Student: I'm studying a small binder against a phospholipase A2 from Micrococcales, one of a family of enzymes that cut membrane phospholipids. Here are the two chains I'm starting from.
Target: MPQASAASPAAATEETNGCSYSPDHWGRADFKPTCDDHDRCYSSTSFVDRLDCDTVFLSGLTASCTRAYPTETIRRNACLGVANVYYYAVRNAGGAFYEGQGLNN
Starting binder: MEPFESLEDLKSFAKGLPDDDVEELLDFAKKLRDGKGNKKAGMREIAEEMVRIIEEFLEERKSQ

Co-folded model of the target and the binder:
């Protein structure tokens, strides 16, 4: 007897469906899981400082680039540039979005 | 690669990329600029500046 999956609640989490203000991939590099983690890190239930959220964010994006382009050095470097554009954006504008209970640094 | 600390770092980084990759970086910055949500207003302004810098860089290369 096949078990139907329990219906998940519709994704009513306004800002957890990926990078809510940005694309969730670049070429083969999948940024969505890292973006979801970052959105959660900024959420009101988080006790993580904003700077730490952003540091982990860059690390996750970097890992996605390396996974996507393990031998394509030029492509990987371009991906790392994209990751850094993203990081720069959250470092400079992310404070207005941080709802966590850590330091908004 | 070291994190960007200024928009000059973005420009210096772009100098090391082939034009095709700079075009793709530009496309990403445009998607970041055009992302949804008014609560992203500060993010949009930073992305707009990145788009401007990359577009000017590409125009300067074309003039060479």
């Amino acid at each position: 007897m096949p078990q139907a999956s329990a219906a998940s609640p519709a994704a009513a989490t306004e800002e957890t469906n990926g990078c809510s203000y940005s694309p969730d991939h670049w070429g083969r590099a999948d940024f969505k899981p890292t973006c979801d983690d970052h959105d959660r890190c900024y959420s009101s239930t988080s006790f993580v400082d904003r700077l730490d959220c952003d540091t982990v964010f860059l690390s996750g994006l970097t890992a996605s680039c390396t996974r996507a382009y393990p031998t394509e050095t030029i492509r990987r470097n371009a991906c790392l540039g994209v990751a850094n554009v993203y990081y720069y954006a959250v470092r400079n504008a992310g404070g207005a979005f941080y709802e966590g209970q850590g330091l908004n640094n | 690669m070291e994190p960007f600390e200024s928009l000059e770092d973005l420009k210096s980084f772009a100098k090391g990329l082939p034009d095709d990759d700079v075009e793709e970086l530009l496309d990403f910055a445009k998607k970041l600029r055009d992302g949804k949500g008014n609560k992203k207003a500060g993010m949009r302004e930073i992305a707009e500046e990145m788009v401007r810098i990359i577009e000017e860089f590409l125009e300067e290369r074309k003039s060479q």
How does the binder sit on the target?

Tutor: It is a minibinder with three helices, and it lies along a mostly greasy stretch of the target running from Leu80 to Phe97. The binder's N-terminal loop places Met1 on the target's Leu80 and Asn84, Pro3 on Leu58 and Tyr87, and Phe4 on Asn84 and Tyr88. Helix 1 adds Phe13 against Gly81. Helix 2 is the core: Leu25 meets Val82, Phe28 fills a pocket that includes Trp26, Val85 and Tyr86, and Leu32 reaches Tyr21 and Ser22. Asp21 and Glu24 both pair with the target's Arg75. Helix 3 brings Met43 and Ile46 to the Ala89–Ala93 region. All of this, structures and binding effects alike, is computed by a model; it is plausible, but nobody has checked it in the lab.

Student: Start with F4V, F28L and K31I together. Should I prioritize this candidate when choosing which binders to make?

Tutor: No, deprioritize it; predicted binding falls sharply, so the parent sequence stays as it is. In the parent sequence, Phe4 and Phe28 are the binder's two large aromatic contacts here, and Lys31 rests on the target's Pro23. The model finds no reliable placement for the new version, so there are no new contacts to compare. Losing two aromatic side chains at once may be the problem, but the three mutations can't be separated.

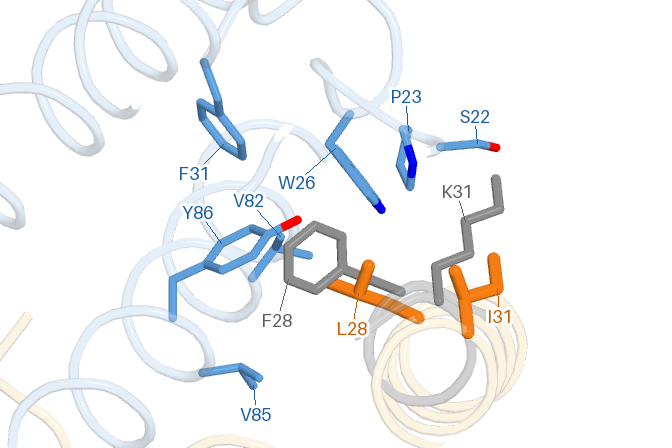
Close-up of F28L and K31I, with old side chains gray, new ones orange and target residues blue, including Pro23, Trp26, Val85 and Tyr86. The close-ups each come from a single predicted structure, whose polar contacts are dashed; some don't hold up in repeat predictions, and the text doesn't count them.

Student: Is S6I with K40V a neutral change as far as binding goes?

Tutor: No, it's detrimental by prediction, and the parent sequence is kept. Ser6 only grazes the target's Tyr88, while Lys40 lies against Phe97. Again the model can't settle on a pose, so the contacts don't tell us why. Both mutations swap a polar side chain for a greasy one, and neither can be blamed alone.

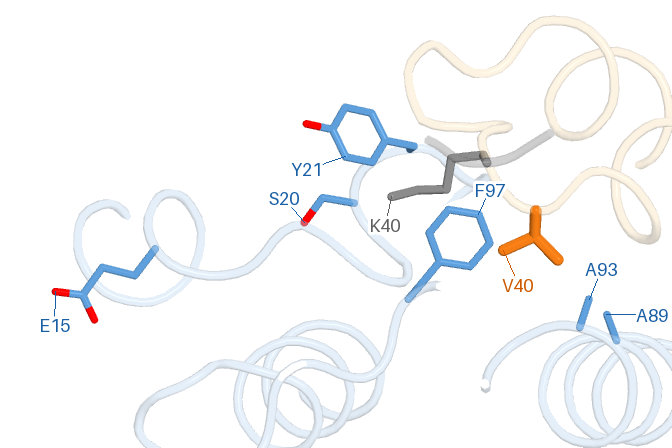
Close-up of K40V, with the target's Tyr21, Ala89, Ala93 and Phe97 drawn.

Student: Would you expect F4T plus K31S to destabilise the binder–target complex?

Tutor: Yes, the complex is likely destabilised, so the parent sequence doesn't change. Phe4 covers the target's Asn84 and Tyr88 with its ring, and its backbone hydrogen-bonds to Asn84. Thr is smaller and more polar, which probably suits that greasy contact less well. With no dependable pose, and with Lys31 shortened to Ser as well, that remains an inference.

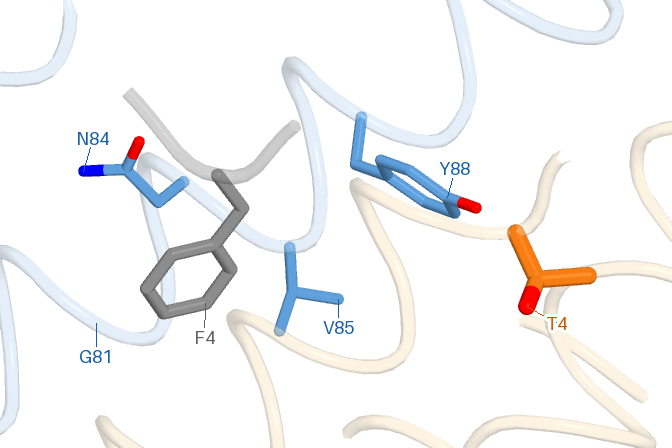
Close-up of F4T, the variant laid onto the earlier design's pose, with the target's Gly81, Asn84, Val85 and Tyr88 drawn.

Student: I'm planning to introduce K40A and G42E. What happens to binding?

Tutor: Predicted binding increases, and this candidate becomes the parent sequence. Lys40 gives up its contact with the target's Phe97 when it becomes Ala, but Glu42 takes over that same ring, where Gly42 had only brushed Ala93. Leu25 also gains Gly81 and Val85. A likely reason is that Glu42 has a side chain to lay on Phe97 and Gly has none, though the pair was tried together.

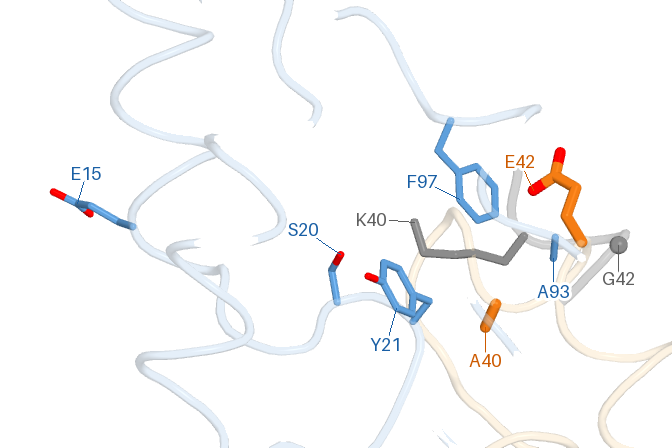
Close-up of K40A and G42E, with the target's Tyr21, Ala93 and Phe97 drawn.

Student: Next, D21L and N38E. Should I prioritize them?

Tutor: Yes, prioritize them; predicted binding rises by a large margin, and both go into the parent sequence. Asp21 pairs its charge with the target's Arg75 and touches Ala78. Leu21 drops the charge pair but lies on Ile74, Arg75 and Ala78. Residue 38 touches nothing before or after. The greasy Leu probably suits Ile74 and Ala78 better, and Glu24 is still there to answer Arg75's charge.

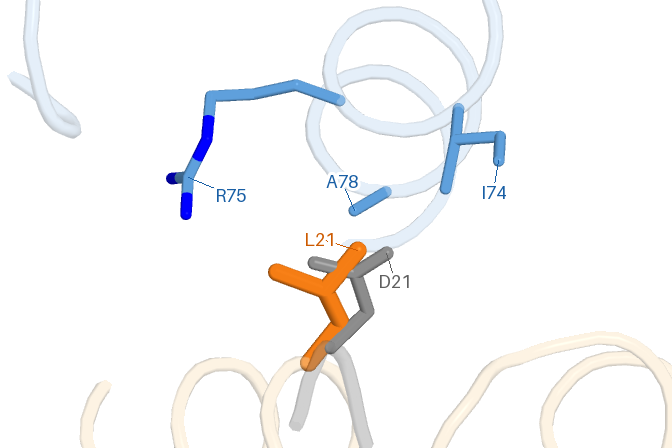
Close-up of D21L, with the target's Ile74, Arg75 and Ala78 drawn.

Student: Is the trio F13Y, G35R and R44H neutral for binding?

Tutor: No, it's strongly detrimental in the model, and the parent sequence stands. Tyr13 keeps Phe13's contacts with the target's Asn77 and Gly81. Arg35 even gains a side-chain hydrogen bond to the backbone of Ser20, and residue 44 touches nothing either way. Meanwhile Met43 loses Tyr21, and Glu42 slips from Phe97 to Ala93. These shifts don't clearly account for so large a drop.

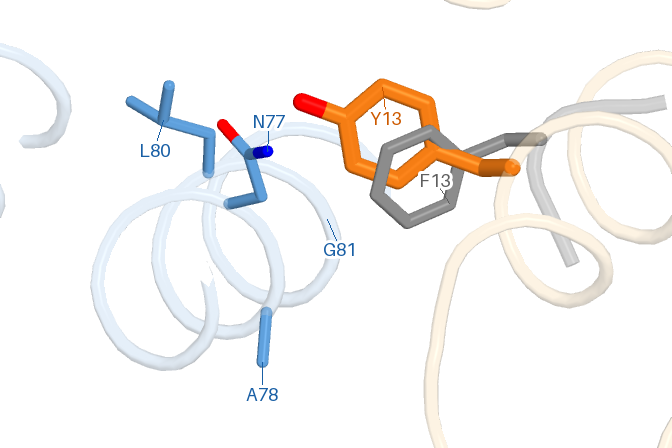
Close-up of F13Y, with the target's Asn77, Ala78, Leu80 and Gly81 drawn.

Student: Would F13Y, E42W and I46V together destabilise the complex?

Tutor: Yes, the complex is likely destabilised, and badly; the parent sequence is kept. Trp42 touches more of the target than Glu42 did, adding Val90, Ala93 and Gly94 to Phe97. The smaller Val46 loses Asn92, however, and elsewhere Phe4 loses Tyr88 while Leu25 loses Gly81 and Val82. The bulky Trp may be disturbing the fit around it, but the trio doesn't isolate that.

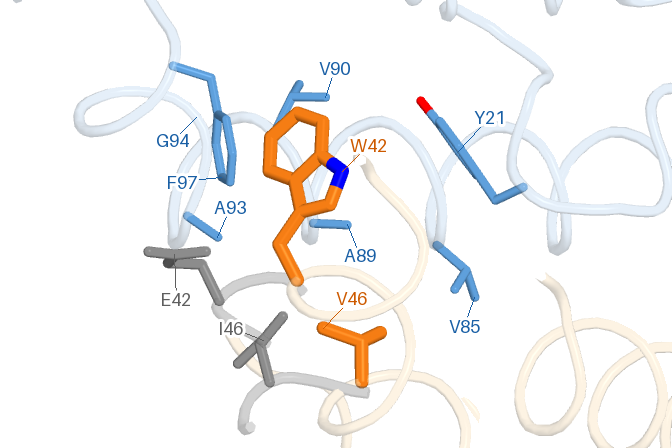
Close-up of E42W and I46V, with the target's Val90, Ala93, Gly94 and Phe97 among the residues drawn.

Student: I'm planning to introduce L25M and L32M. What happens to binding?

Tutor: Predicted binding decreases, so the parent sequence is unchanged. Leu25 sits on the target's Gly81, Val82 and Val85; Met25 loses Val85. Leu32 touches Tyr21, Ser22 and Tyr86; Met32 trades Tyr21 for Ala89. Phe28 also comes off Val85. Met is greasy too, so the likelier issue is the shape of the side chain, not its polarity.

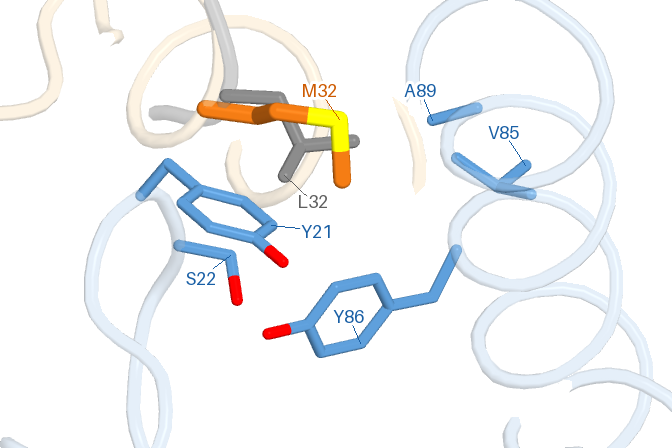
Close-up of L32M, with the target's Tyr21, Ser22, Tyr86 and Ala89 among the residues drawn.

Student: Should I prioritize M1A with F4L?

Tutor: No, deprioritize it; binding is predicted to fall steeply, and the parent sequence remains. Met1 covers the target's Leu80 and Asn84, and Ala1 reaches neither. Leu4 keeps Phe4's contacts with Asn84 and Tyr88, including the backbone hydrogen bond. The short Ala probably costs greasy contact, but an unseen cost from replacing Phe4 can't be excluded.

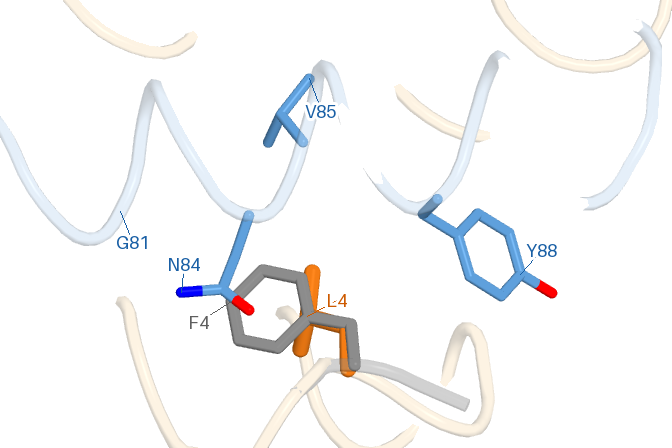
Close-up of F4L, with the target's Gly81, Asn84, Val85 and Tyr88 drawn.

Student: Is F13N plus L21D a neutral change?

Tutor: No, it's detrimental, with a large predicted loss; the parent sequence holds. Asn13 swaps Phe13's greasy contacts for a side-chain hydrogen bond to the backbone of the target's Asn77. Asp21 restores the charge pair with Arg75 but gives up Ile74 and Ala78. New polar interactions apparently don't repay the lost greasy contact, though we can't say which position matters more.

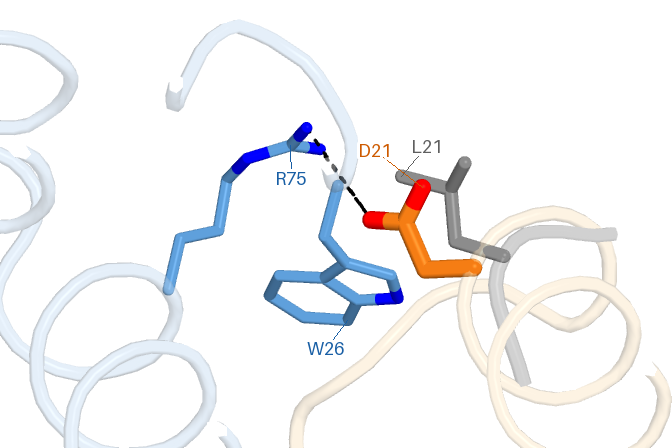
Close-up of L21D, the old binder laid onto the new pose, with the target's Trp26 and Arg75 drawn.

Student: Would you expect L25M and I54V to destabilise the complex?

Tutor: Yes, it's likely destabilised, and the parent sequence stays. Met25 again loses the target's Val85 while holding Gly81 and Val82. Residue 54 touches nothing in either version, so suspicion leans towards Met25, without proof: I54V could still affect the binder's own packing.

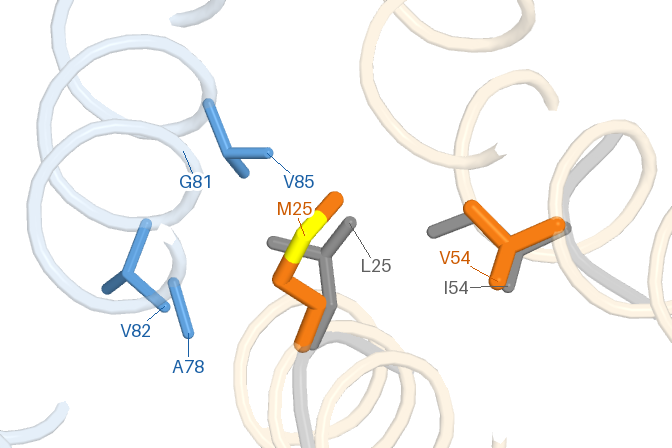
Close-up of L25M and I54V, with the target's Ala78, Gly81, Val82 and Val85 drawn.

Student: I'm planning to introduce S6F and L32I. What happens to binding?

Tutor: Binding decreases greatly in the prediction, so the parent sequence is retained. Phe6 gains the target's Asn84, Val85 and Tyr88, which Ser6 hardly touched. But Met1 loses Leu80, Pro3 loses both Leu58 and Tyr87, and Ile32 keeps only Tyr21 of Leu32's three contacts. Perhaps the large Phe6 crowds out its neighbours in the loop.

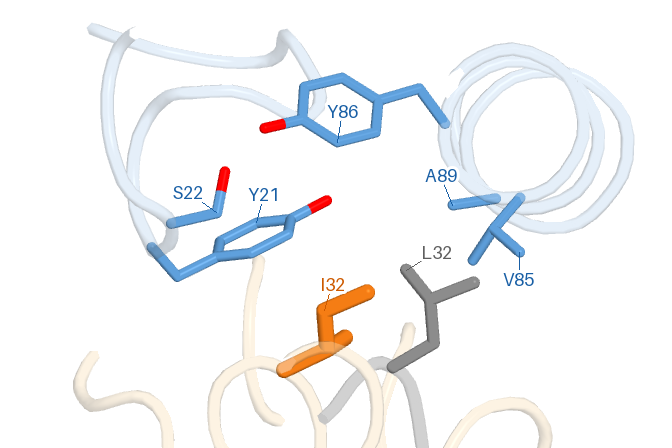
Close-up of L32I, with the target's Tyr21, Ser22, Val85, Tyr86 and Ala89 drawn.

Student: Should I prioritize L7Y and L25I?

Tutor: No, deprioritize them; predicted binding falls, and the parent sequence carries on. Tyr7 stays on the target's Tyr88, just as Leu7 did. Ile25 keeps Val82 but loses Gly81 and Val85. Ile is the same size as Leu but branches differently, which may be why it reaches less here.

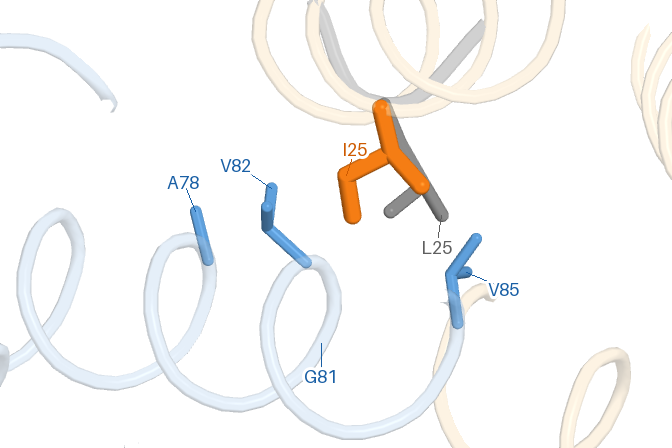
Close-up of L25I, with the target's Ala78, Gly81, Val82 and Val85 drawn.

Student: Is the set S6T, A29I and K30L neutral?

Tutor: No, it's beneficial by prediction, and all three mutations join the parent sequence. Thr6 still just grazes the target's Tyr88, as Ser6 did, and residue 30 has no steady contact before or after. Ile29 is the visible change: it lies on Val85, where Ala29 touched nothing. Extra greasy contact is a reasonable explanation, although Leu25, Met43 and Ile46 each lose a contact, and the three mutations came together.

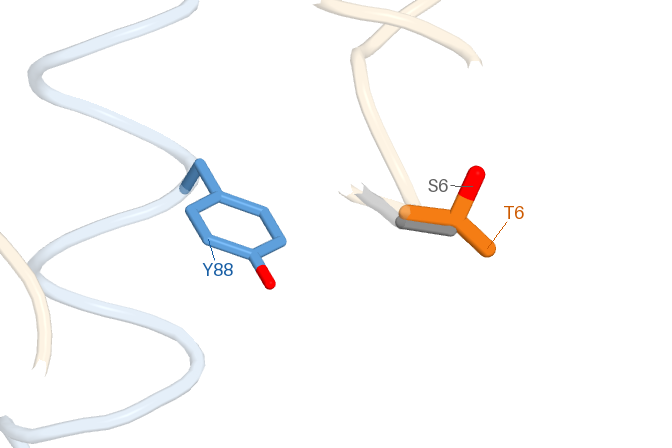
Close-up of S6T, with the target's Tyr88 drawn.

Student: Would F4I, E24N and L32I destabilise the complex?

Tutor: Yes, a strong destabilisation is likely, and the parent sequence is kept. Ile4 holds the backbone hydrogen bond to the target's Asn84 but loses Val85 and Tyr88. Asn24 has no charge to pair with Arg75 and only skims Trp26. Ile32 makes just glancing contacts. All three positions weaken, so the loss can't be pinned on one.

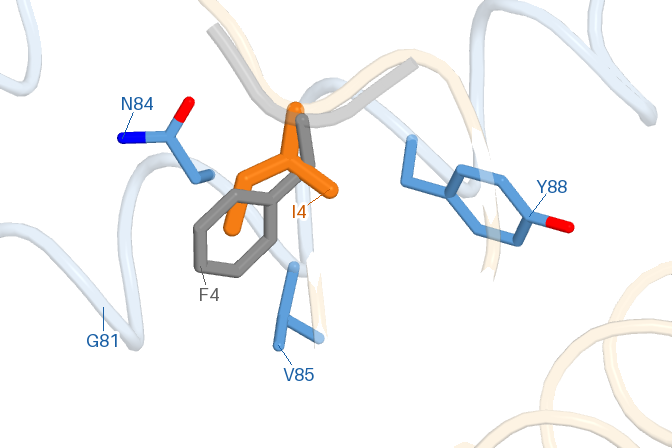
Close-up of F4I, with the target's Gly81, Asn84, Val85 and Tyr88 drawn.

Student: I'm planning to introduce P3L, L25Y and M43W. What happens to binding?

Tutor: Binding decreases sharply in the model, and the parent sequence stays put. Leu3 matches Pro3's contacts with the target's Leu58 and Tyr87. Tyr25 keeps Val82 and Val85 and adds a side-chain hydrogen bond to the backbone of Gly81. Trp43 loses Phe97, while Ile29 comes off Val85 and Leu32 off Tyr86. Two bulkier side chains may be pushing neighbours out of place.

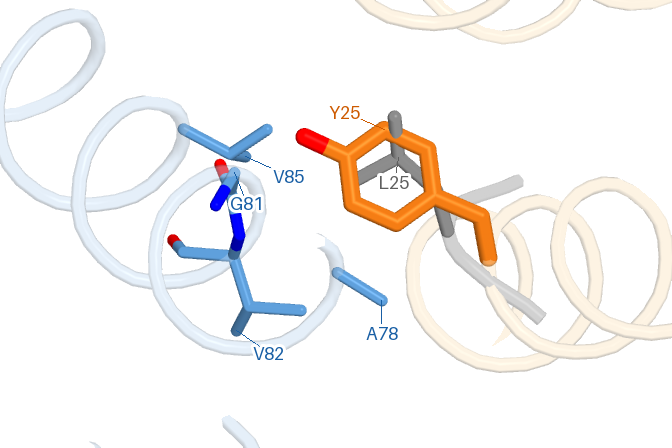
Close-up of L25Y, with the target's Ala78, Gly81, Val82 and Val85 drawn.

Student: So which sequence comes out best?

Tutor: The current parent sequence, which carries S6T, D21L, A29I, K30L, N38E, K40A and G42E. Its predicted binding is far better than the starting design's, and its modelled pose is confident.
Best binder: MEPFETLEDLKSFAKGLPDDLVEELLDFILKLRDGKGEKAAEMREIAEEMVRIIEEFLEERKSQ

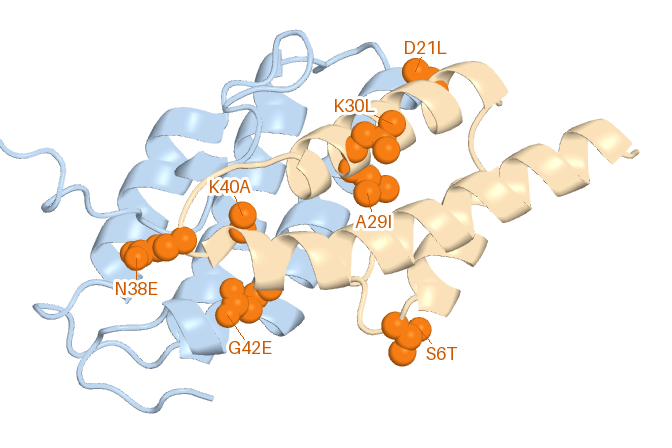
The whole final complex, target pale blue and binder pale orange, with the side chains that differ from the start as orange spheres.

Student: What does this target want from a binder?

Tutor: Mostly well-fitted greasy side chains, with charge in a few places. The predictions favor keeping Phe4 on the target's Asn84, Val85 and Tyr88: Val, Thr, Leu and Ile all appear in losing candidates, always with other mutations. Phe13, near Asn77 and Gly81, looks similar, since Tyr and Asn both accompany losses. Leu is favored at 25 and 32, facing Val82, Val85 and Tyr86; even Met and Ile come with losses there. At 21, Leu beats Asp in both directions, though each time with a partner mutation. Ile29 on Val85 and Glu42 on Phe97 come with gains, also in company.

For charge, keep Glu24 opposite Arg75. Be wary of large aromatics at 6, 42 and 43, of trimming Met1, and of judging by contact count: several losing candidates gain contacts, or keep them, and are still predicted to bind worse.